# Designing a minibinder for a DUF5615 protein

The target is a DUF5615 domain-containing protein from Chloroflexota.

Target sequence: MQGTTSGERSIRLYVDTDITPKLARILRSRGYDVVSAHEIGLAEVTDEGHMTFAAAKRRALLSCNARDFTPIFEDYWFAGRDHSGVIVSAQLELGEMLRRVMAFLDNVTADEMRNNWKNLAEFAERSQS

Starting binder: SRRERERRAKAEALRRLKRRFPDREFPMLFVPKSGDVIGVEKTDDLDIARLYRVTPDGEITEREVDLSQ

Computed backbone of the complex, before any changes:
Amino acid sequence: MQGTTSGERSIRLYVDTDITPKLARILRSRGYDVVSAHEIGLAEVTDEGHMTFAAAKRRALLSCNARDFTPIFEDYWFAGRDHSGVIVSAQLELGEMLRRVMAFLDNVTADEMRNNWKNLAEFAERSQS
Amino acid sequence: SRRERERRAKAEALRRLKRRFPDREFPMLFVPKSGDVIGVEKTDDLDIARLYRVTPDGEITEREVDLSQ
Repeated sequence: MQGTTSGERSIRLYVDTDITPKLARILRSRGYDVVSAHEIGLAEVTDEGHMTFAAAKRRALLSCNARDFTPIFEDYWFAGRDHSGVIVSAQLELGEMLRRVMAFLDNVTADEMRNNWKNLAEFAERSQS
Repeated sequence: SRRERERRAKAEALRRLKRRFPDREFPMLFVPKSGDVIGVEKTDDLDIARLYRVTPDGEITEREVDLSQ
């Protein structure tokens, strides 16, 4: 139980430019709150820009570029700046990424994700087969 | 340096946005590789983004996006 009475329990997701916007479209069709940087005209924004925008809109950032987002996450930590989390992934086929993201969003709350760093590899297989 | 050029580009874009829209706030400005500046207006609704593309010659285009599901 998240314990928050005023906040959202579900993660709102912002998908980085290195991931096909088709992922966001499919996730939305299945009821998840997901937007892609490609869809809103931020495709050419830097990684720092993506992080700034996602944090401001209280969305967790999904990216395949853990290397570039690691120092950005550390800068937020050391500066005491709040964000809604960073989720990193290996490059994956669309179907596998979709499966992992749905499992992630079904099992991790926005409260758990706040200021956190997690990897989609944690959800490589559903716990229920 | 690149950071200094970006700071100058953001400052110029912000001046143009404030001149055109004096009652609005722009807490976020991004410099994409294309050379335009993207400004984001402060809004009360987290599901609404108002984006402004400012070209180097001062043209401003506005776009509103509904981020909600």

Every structure and binding effect described here is a computational prediction, not a measurement.

## Round 1: L67→K

How should L67→K rank against the starting binder?

Prediction: Far below it. The binder's loop residue L67 nestles against target V35, I40, F53 and K57, and its backbone hydrogen-bonds to R59. With lysine, no reliable bound arrangement emerges, probably because a charge suits this largely oily patch poorly. The starting design remains the running best.

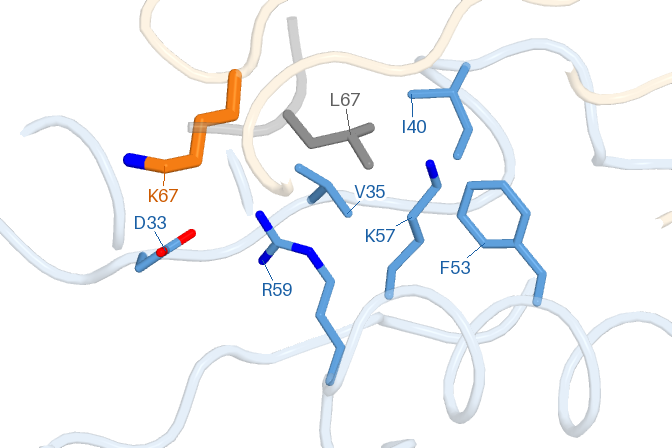
L67→K, with the old side chain gray, the new one orange, and target D33, V35, I40, F53, K57 and R59 blue. Throughout, dashed lines are the polar contacts of just the one model drawn; the description keeps to bonds found in a majority of the models.

## Round 2: V31→A

Does V31→A retain less affinity than the running best?

Prediction: No, it holds more. Neither residue makes steady target contact from this spot in the binder's first strand. A salt bridge appears between binder R53 and target E44, so the benefit may be indirect. The mutation is carried forward.

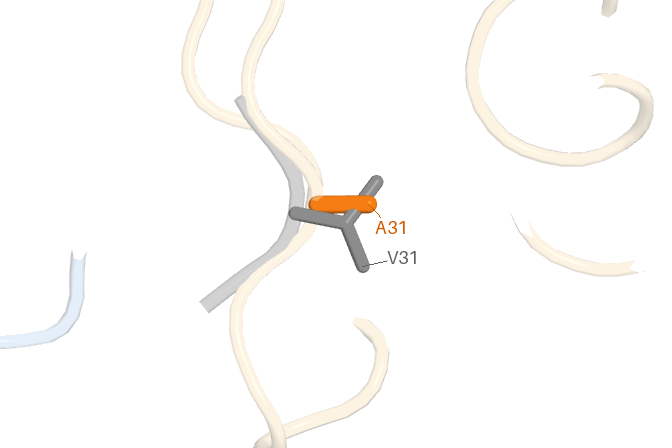
V31→A, with no target residue near enough to draw.

## Round 3: K10→R

What does K10→R do to binding?

Prediction: Nothing notable. Both positive side chains sit in the binder's first helix without lasting target contact. Binder R63 picks up contacts with target E39 and I40, to no evident advantage. The mutation is set aside.

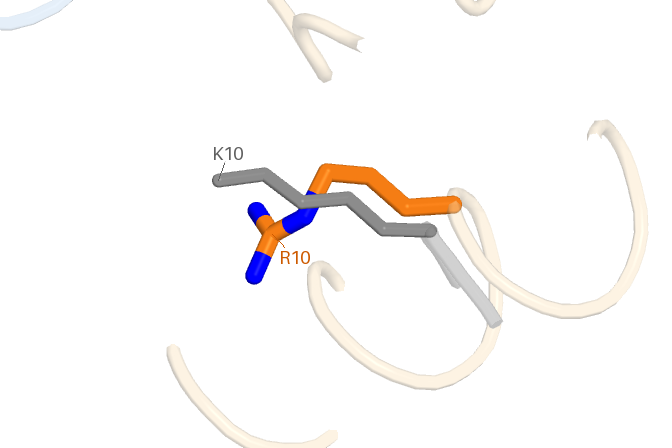
K10→R, with no target residue within drawing range.

## Round 4: F30→L

Does F30→L help, hurt or make no difference?

Prediction: It hurts. In the binder's first strand, F30 covers target V45, G49 and F53. Leucine keeps these neighbors and adds L42, so the contacts alone don't explain the loss. A flat aromatic ring may fit better over the target's glycine. F30 stays.

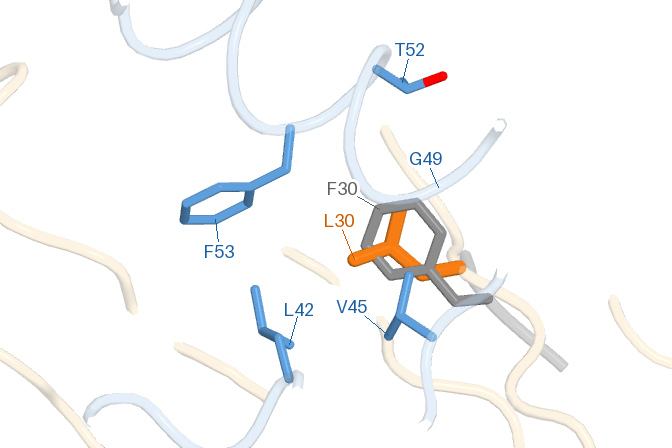
F30→L beside target L42, V45, G49, T52 and F53.

## Round 5: P32→R/V65→L

Where does P32→R/V65→L rank against the running best?

Prediction: Below it. Arginine in the first strand keeps proline's contact with target E44 and adds a salt bridge to it, while leucine in the fourth touches target I40 as valine did. However, binder R53 loses its own bridge to E44, and binder T43 its hydrogen bond to target K57. The new bridge may simply replace the old, though neither mutation can be blamed alone. Both are dropped.

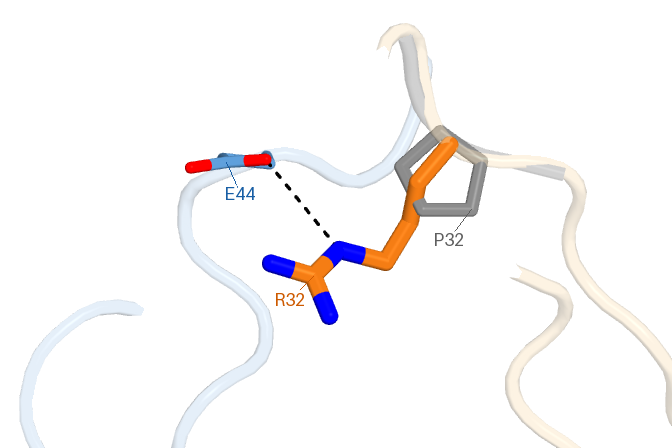
P32→R beside target E44.

## Round 6: I38→V

Does I38→V leave the binder with less affinity?

Prediction: Yes, it retains less. From the second strand, isoleucine rests against target L42, which the shorter valine hardly reaches. Binder L46 also loses its backbone hydrogen bond to target R12. Reduced hydrophobic contact is a plausible cause, and I38 stays.

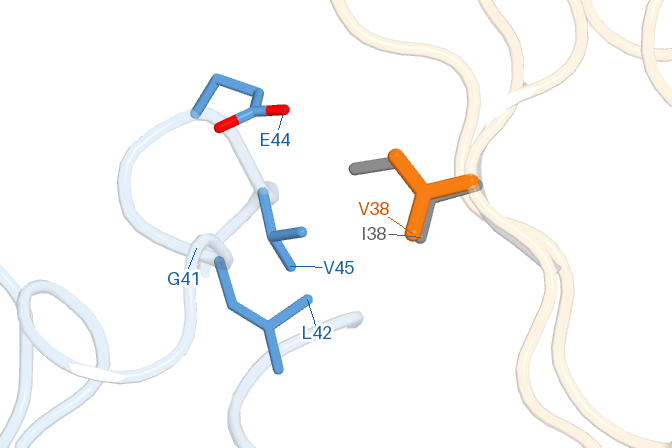
I38→V near target G41, L42, E44 and V45.

## Round 7: A49→G

How does A49→G affect binding?

Prediction: It weakens binding greatly. Alanine's methyl group, on the third strand, meets target F53. Glycine gives up that contact, and binder D47 loses its salt bridge to target R59. Glycine's flexibility may also loosen the strand. A49 stays.

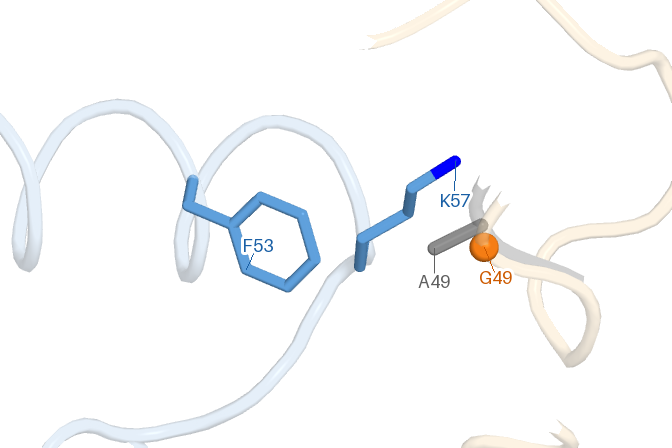
A49→G beside target F53 and K57.

## Round 8: K10→R/P32→M

Is K10→R/P32→M helpful, harmful or neutral?

Prediction: Helpful. Binder position 10 still has no steady partner, while methionine extends position 32's reach from target E44 to V45 as well. Elsewhere, binder R63 gains a hydrogen bond to the backbone of target E39, while binder I38 and T43 let go of target L42 and K57, respectively. Since K10→R alone is neutral in round 3, methionine is the likelier contributor. Both mutations join the running best.

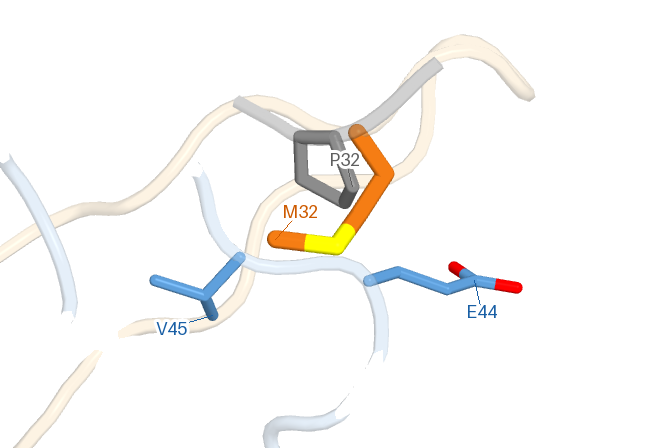
P32→M beside target E44 and V45.

## Round 9: F30→E/M32→P

How does F30→E/M32→P rank against the running best?

Prediction: Far below it. Glutamate hydrogen-bonds to target T46 but lacks the ring's contact with target F53, and proline gives up target V45. Binder D47 also loses its bridge to target R59. Placing a charge on a hydrophobic surface is probably costly, although the return to proline may contribute. Neither mutation is kept.

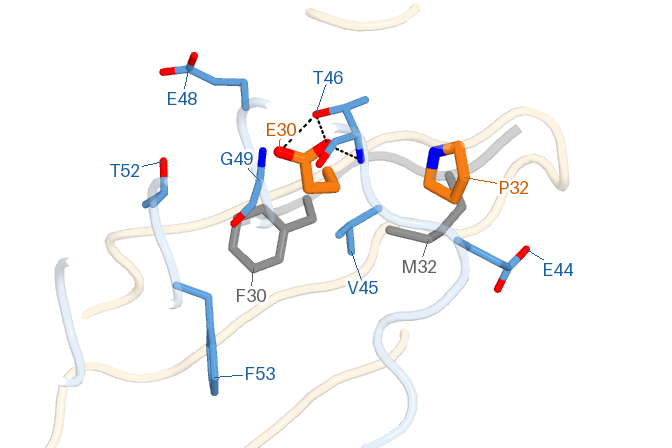
F30→E/M32→P with target E44, V45, T46, E48, G49, T52 and F53.

## Round 10: V40→W

Does V40→W retain less affinity than the running best?

Prediction: Yes, much less. The second-strand valine touches target F53, whereas tryptophan lies against A56 and K57. Binder M28 loses contact with target F53 and A56, suggesting that the bulky ring crowds its neighbors. V40 stays.

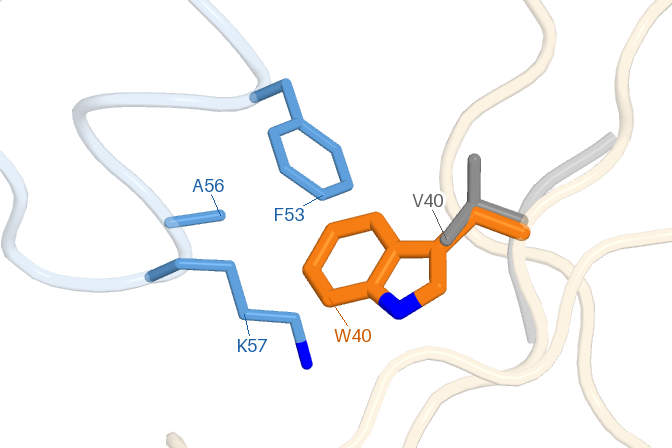
V40→W beside target F53, A56 and K57.

## Round 11: M28→A

What does M28→A do to binding?

Prediction: It strengthens binding. Methionine in the first strand leans on target T52, F53 and A56, while alanine only grazes T52 and A56. Some other contacts fade too, including binder V40's with target F53. In exchange, binder A31 and K33 form backbone-to-backbone hydrogen bonds with target T46 and E44, respectively. Removing bulk may let the strand settle against that target loop. The mutation is carried forward.

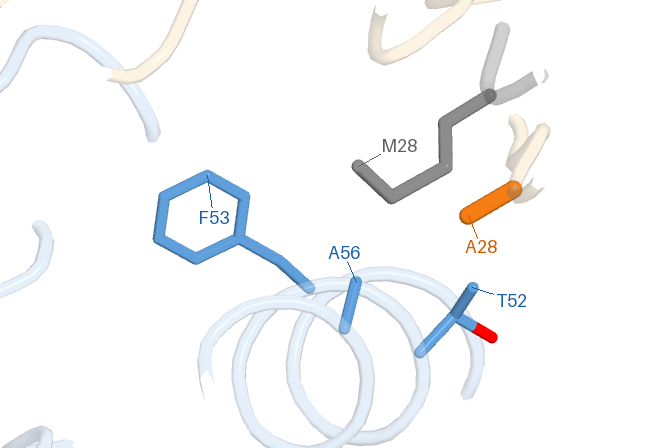
M28→A beside target T52, F53 and A56.

## Round 12: L46→W/L51→N

Does L46→W/L51→N help, hurt or change nothing?

Prediction: It hurts badly. The binder's loop residue L46 lies against target K57 and R58, with its backbone bonded to R12, and third-strand L51 touches target F53. The variant cannot be placed on the target with confidence. Added bulk, lost hydrophobic contact or both could be responsible. Both leucines stay.

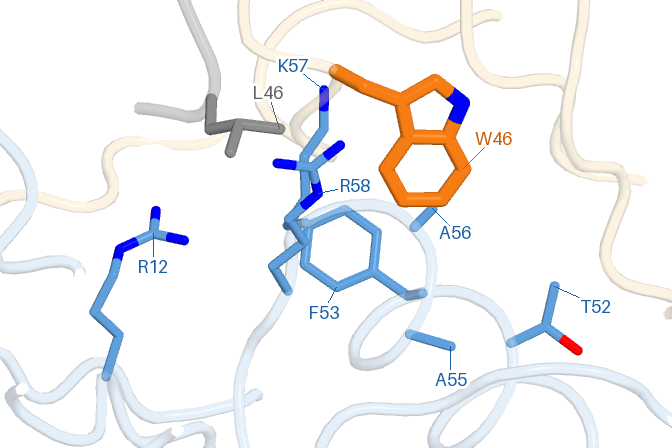
L46→W, overlaid on the earlier design's pose, with target residues including R12, F53, K57 and R58.

## Round 13: F30→R/I48→W

Where does F30→R/I48→W stand against the running best?

Prediction: Far below it. Binder F30 covers target V45, G49, T52 and F53, while the backbone of third-strand I48 hydrogen-bonds to target K57. After the mutations, the binding mode is uncertain. A charge at position 30 is again a suspect, but its effect cannot be separated from tryptophan's. Neither is kept.

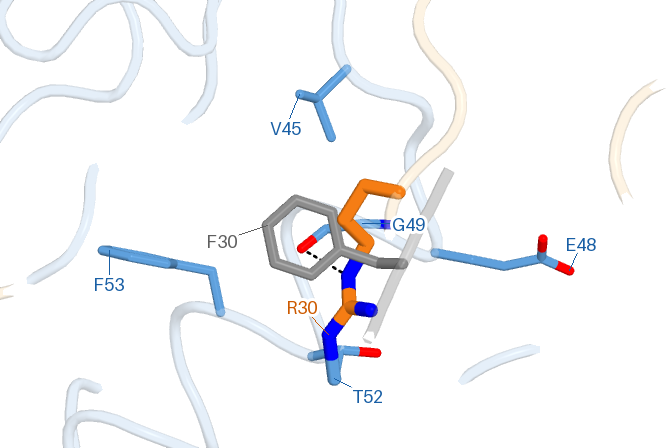
F30→R with target V45, E48, G49, T52 and F53.

## Round 14: V65→A

Does V65→A cost any affinity?

Prediction: No, it retains about the same. Alanine still reaches target I40 from the fourth strand, and binder L67 gains contact with target R59. Valine's extra carbons appear dispensable, but with no clear gain the running best is unchanged.

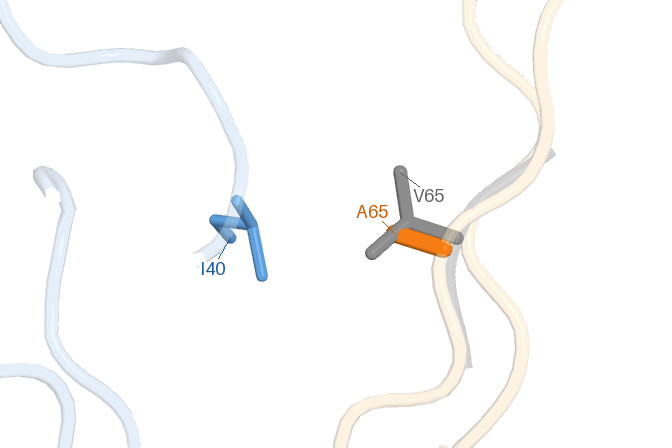
V65→A beside target I40.

## Round 15: A28→M/D47→E

What effect does A28→M/D47→E have on binding?

Prediction: It weakens binding sharply. Methionine regains its hold on target T52, F53 and A56, while the backbone bonds from round 11 disappear. At binder loop position 47, glutamate keeps aspartate's salt bridges to target R12 and R59, and remains near the like-charged D33. Undoing round 11 probably explains some of the drop, and the longer acid may add to it. Both mutations are discarded.

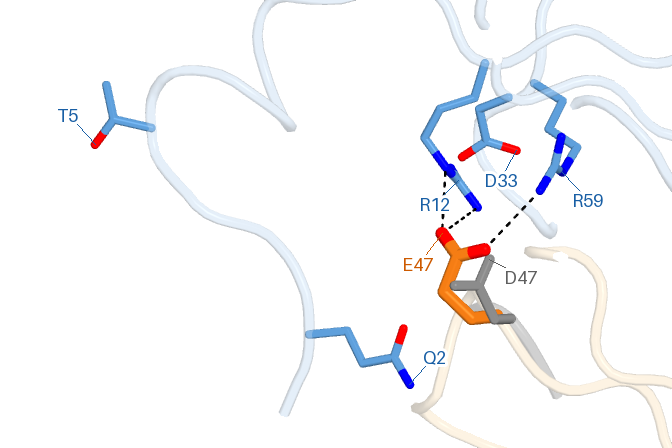
D47→E with target Q2, T5, R12, D33 and R59.

## Round 16: R3→L

Is R3→L a help, a hindrance or neutral?

Prediction: Neutral. Arginine in the binder's first helix forms a salt bridge with target D75, and leucine has no lasting contact. The bridge apparently adds little, as is common when water competes for charged groups. R3 stays.

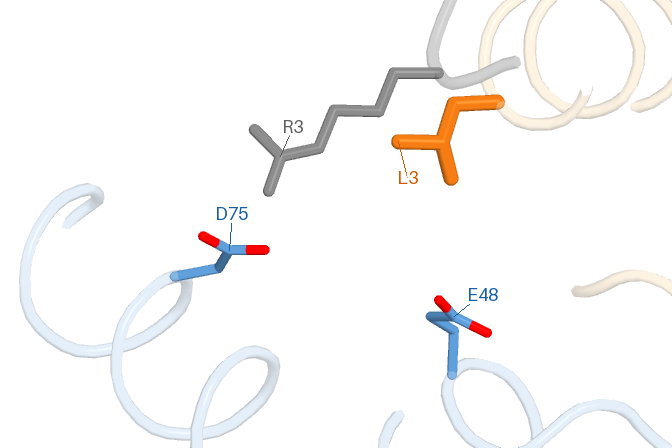
R3→L with target E48 and D75.

## The final design

The overall best is the round 11 design, carrying K10→R/M28→A/V31→A/P32→M. It is predicted to bind far better than the starting binder, with a confidently modelled interface.

Final binder: SRRERERRARAEALRRLKRRFPDREFPALFAMKSGDVIGVEKTDDLDIARLYRVTPDGEITEREVDLSQ

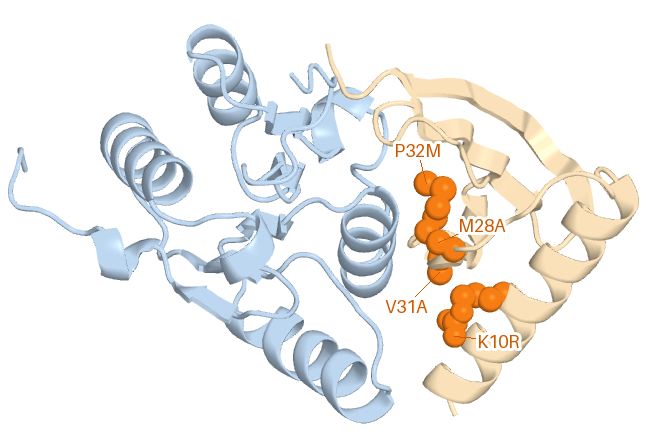
The final complex, with the target pale blue, the binder pale orange and side chains that differ from the start as orange spheres.

## What this target wants from a binder

The predictions favor well-fitted hydrophobic side chains around target F53: an aromatic ring at binder position 30, alanine's methyl at 49 and leucine at 67. Nearby, they prefer isoleucine to valine at 38, alanine to valine at 31, and probably methionine at 32. Alanine at 28 outperforms methionine, apparently by allowing backbone hydrogen bonds with target E44 and T46.

The favored design also keeps leucines at 46 and 51, and an aspartate at 47 bridging target R12 and R59, though none is tested alone. Binder positions 3, 10 and 65 tolerate L, R and A, respectively.

The predictions argue against lysine at binder position 67, glycine at 49, tryptophan at 40 and probably any charge at 30. Overall, they favor a snug nonpolar fit that leaves room for the two backbones to meet.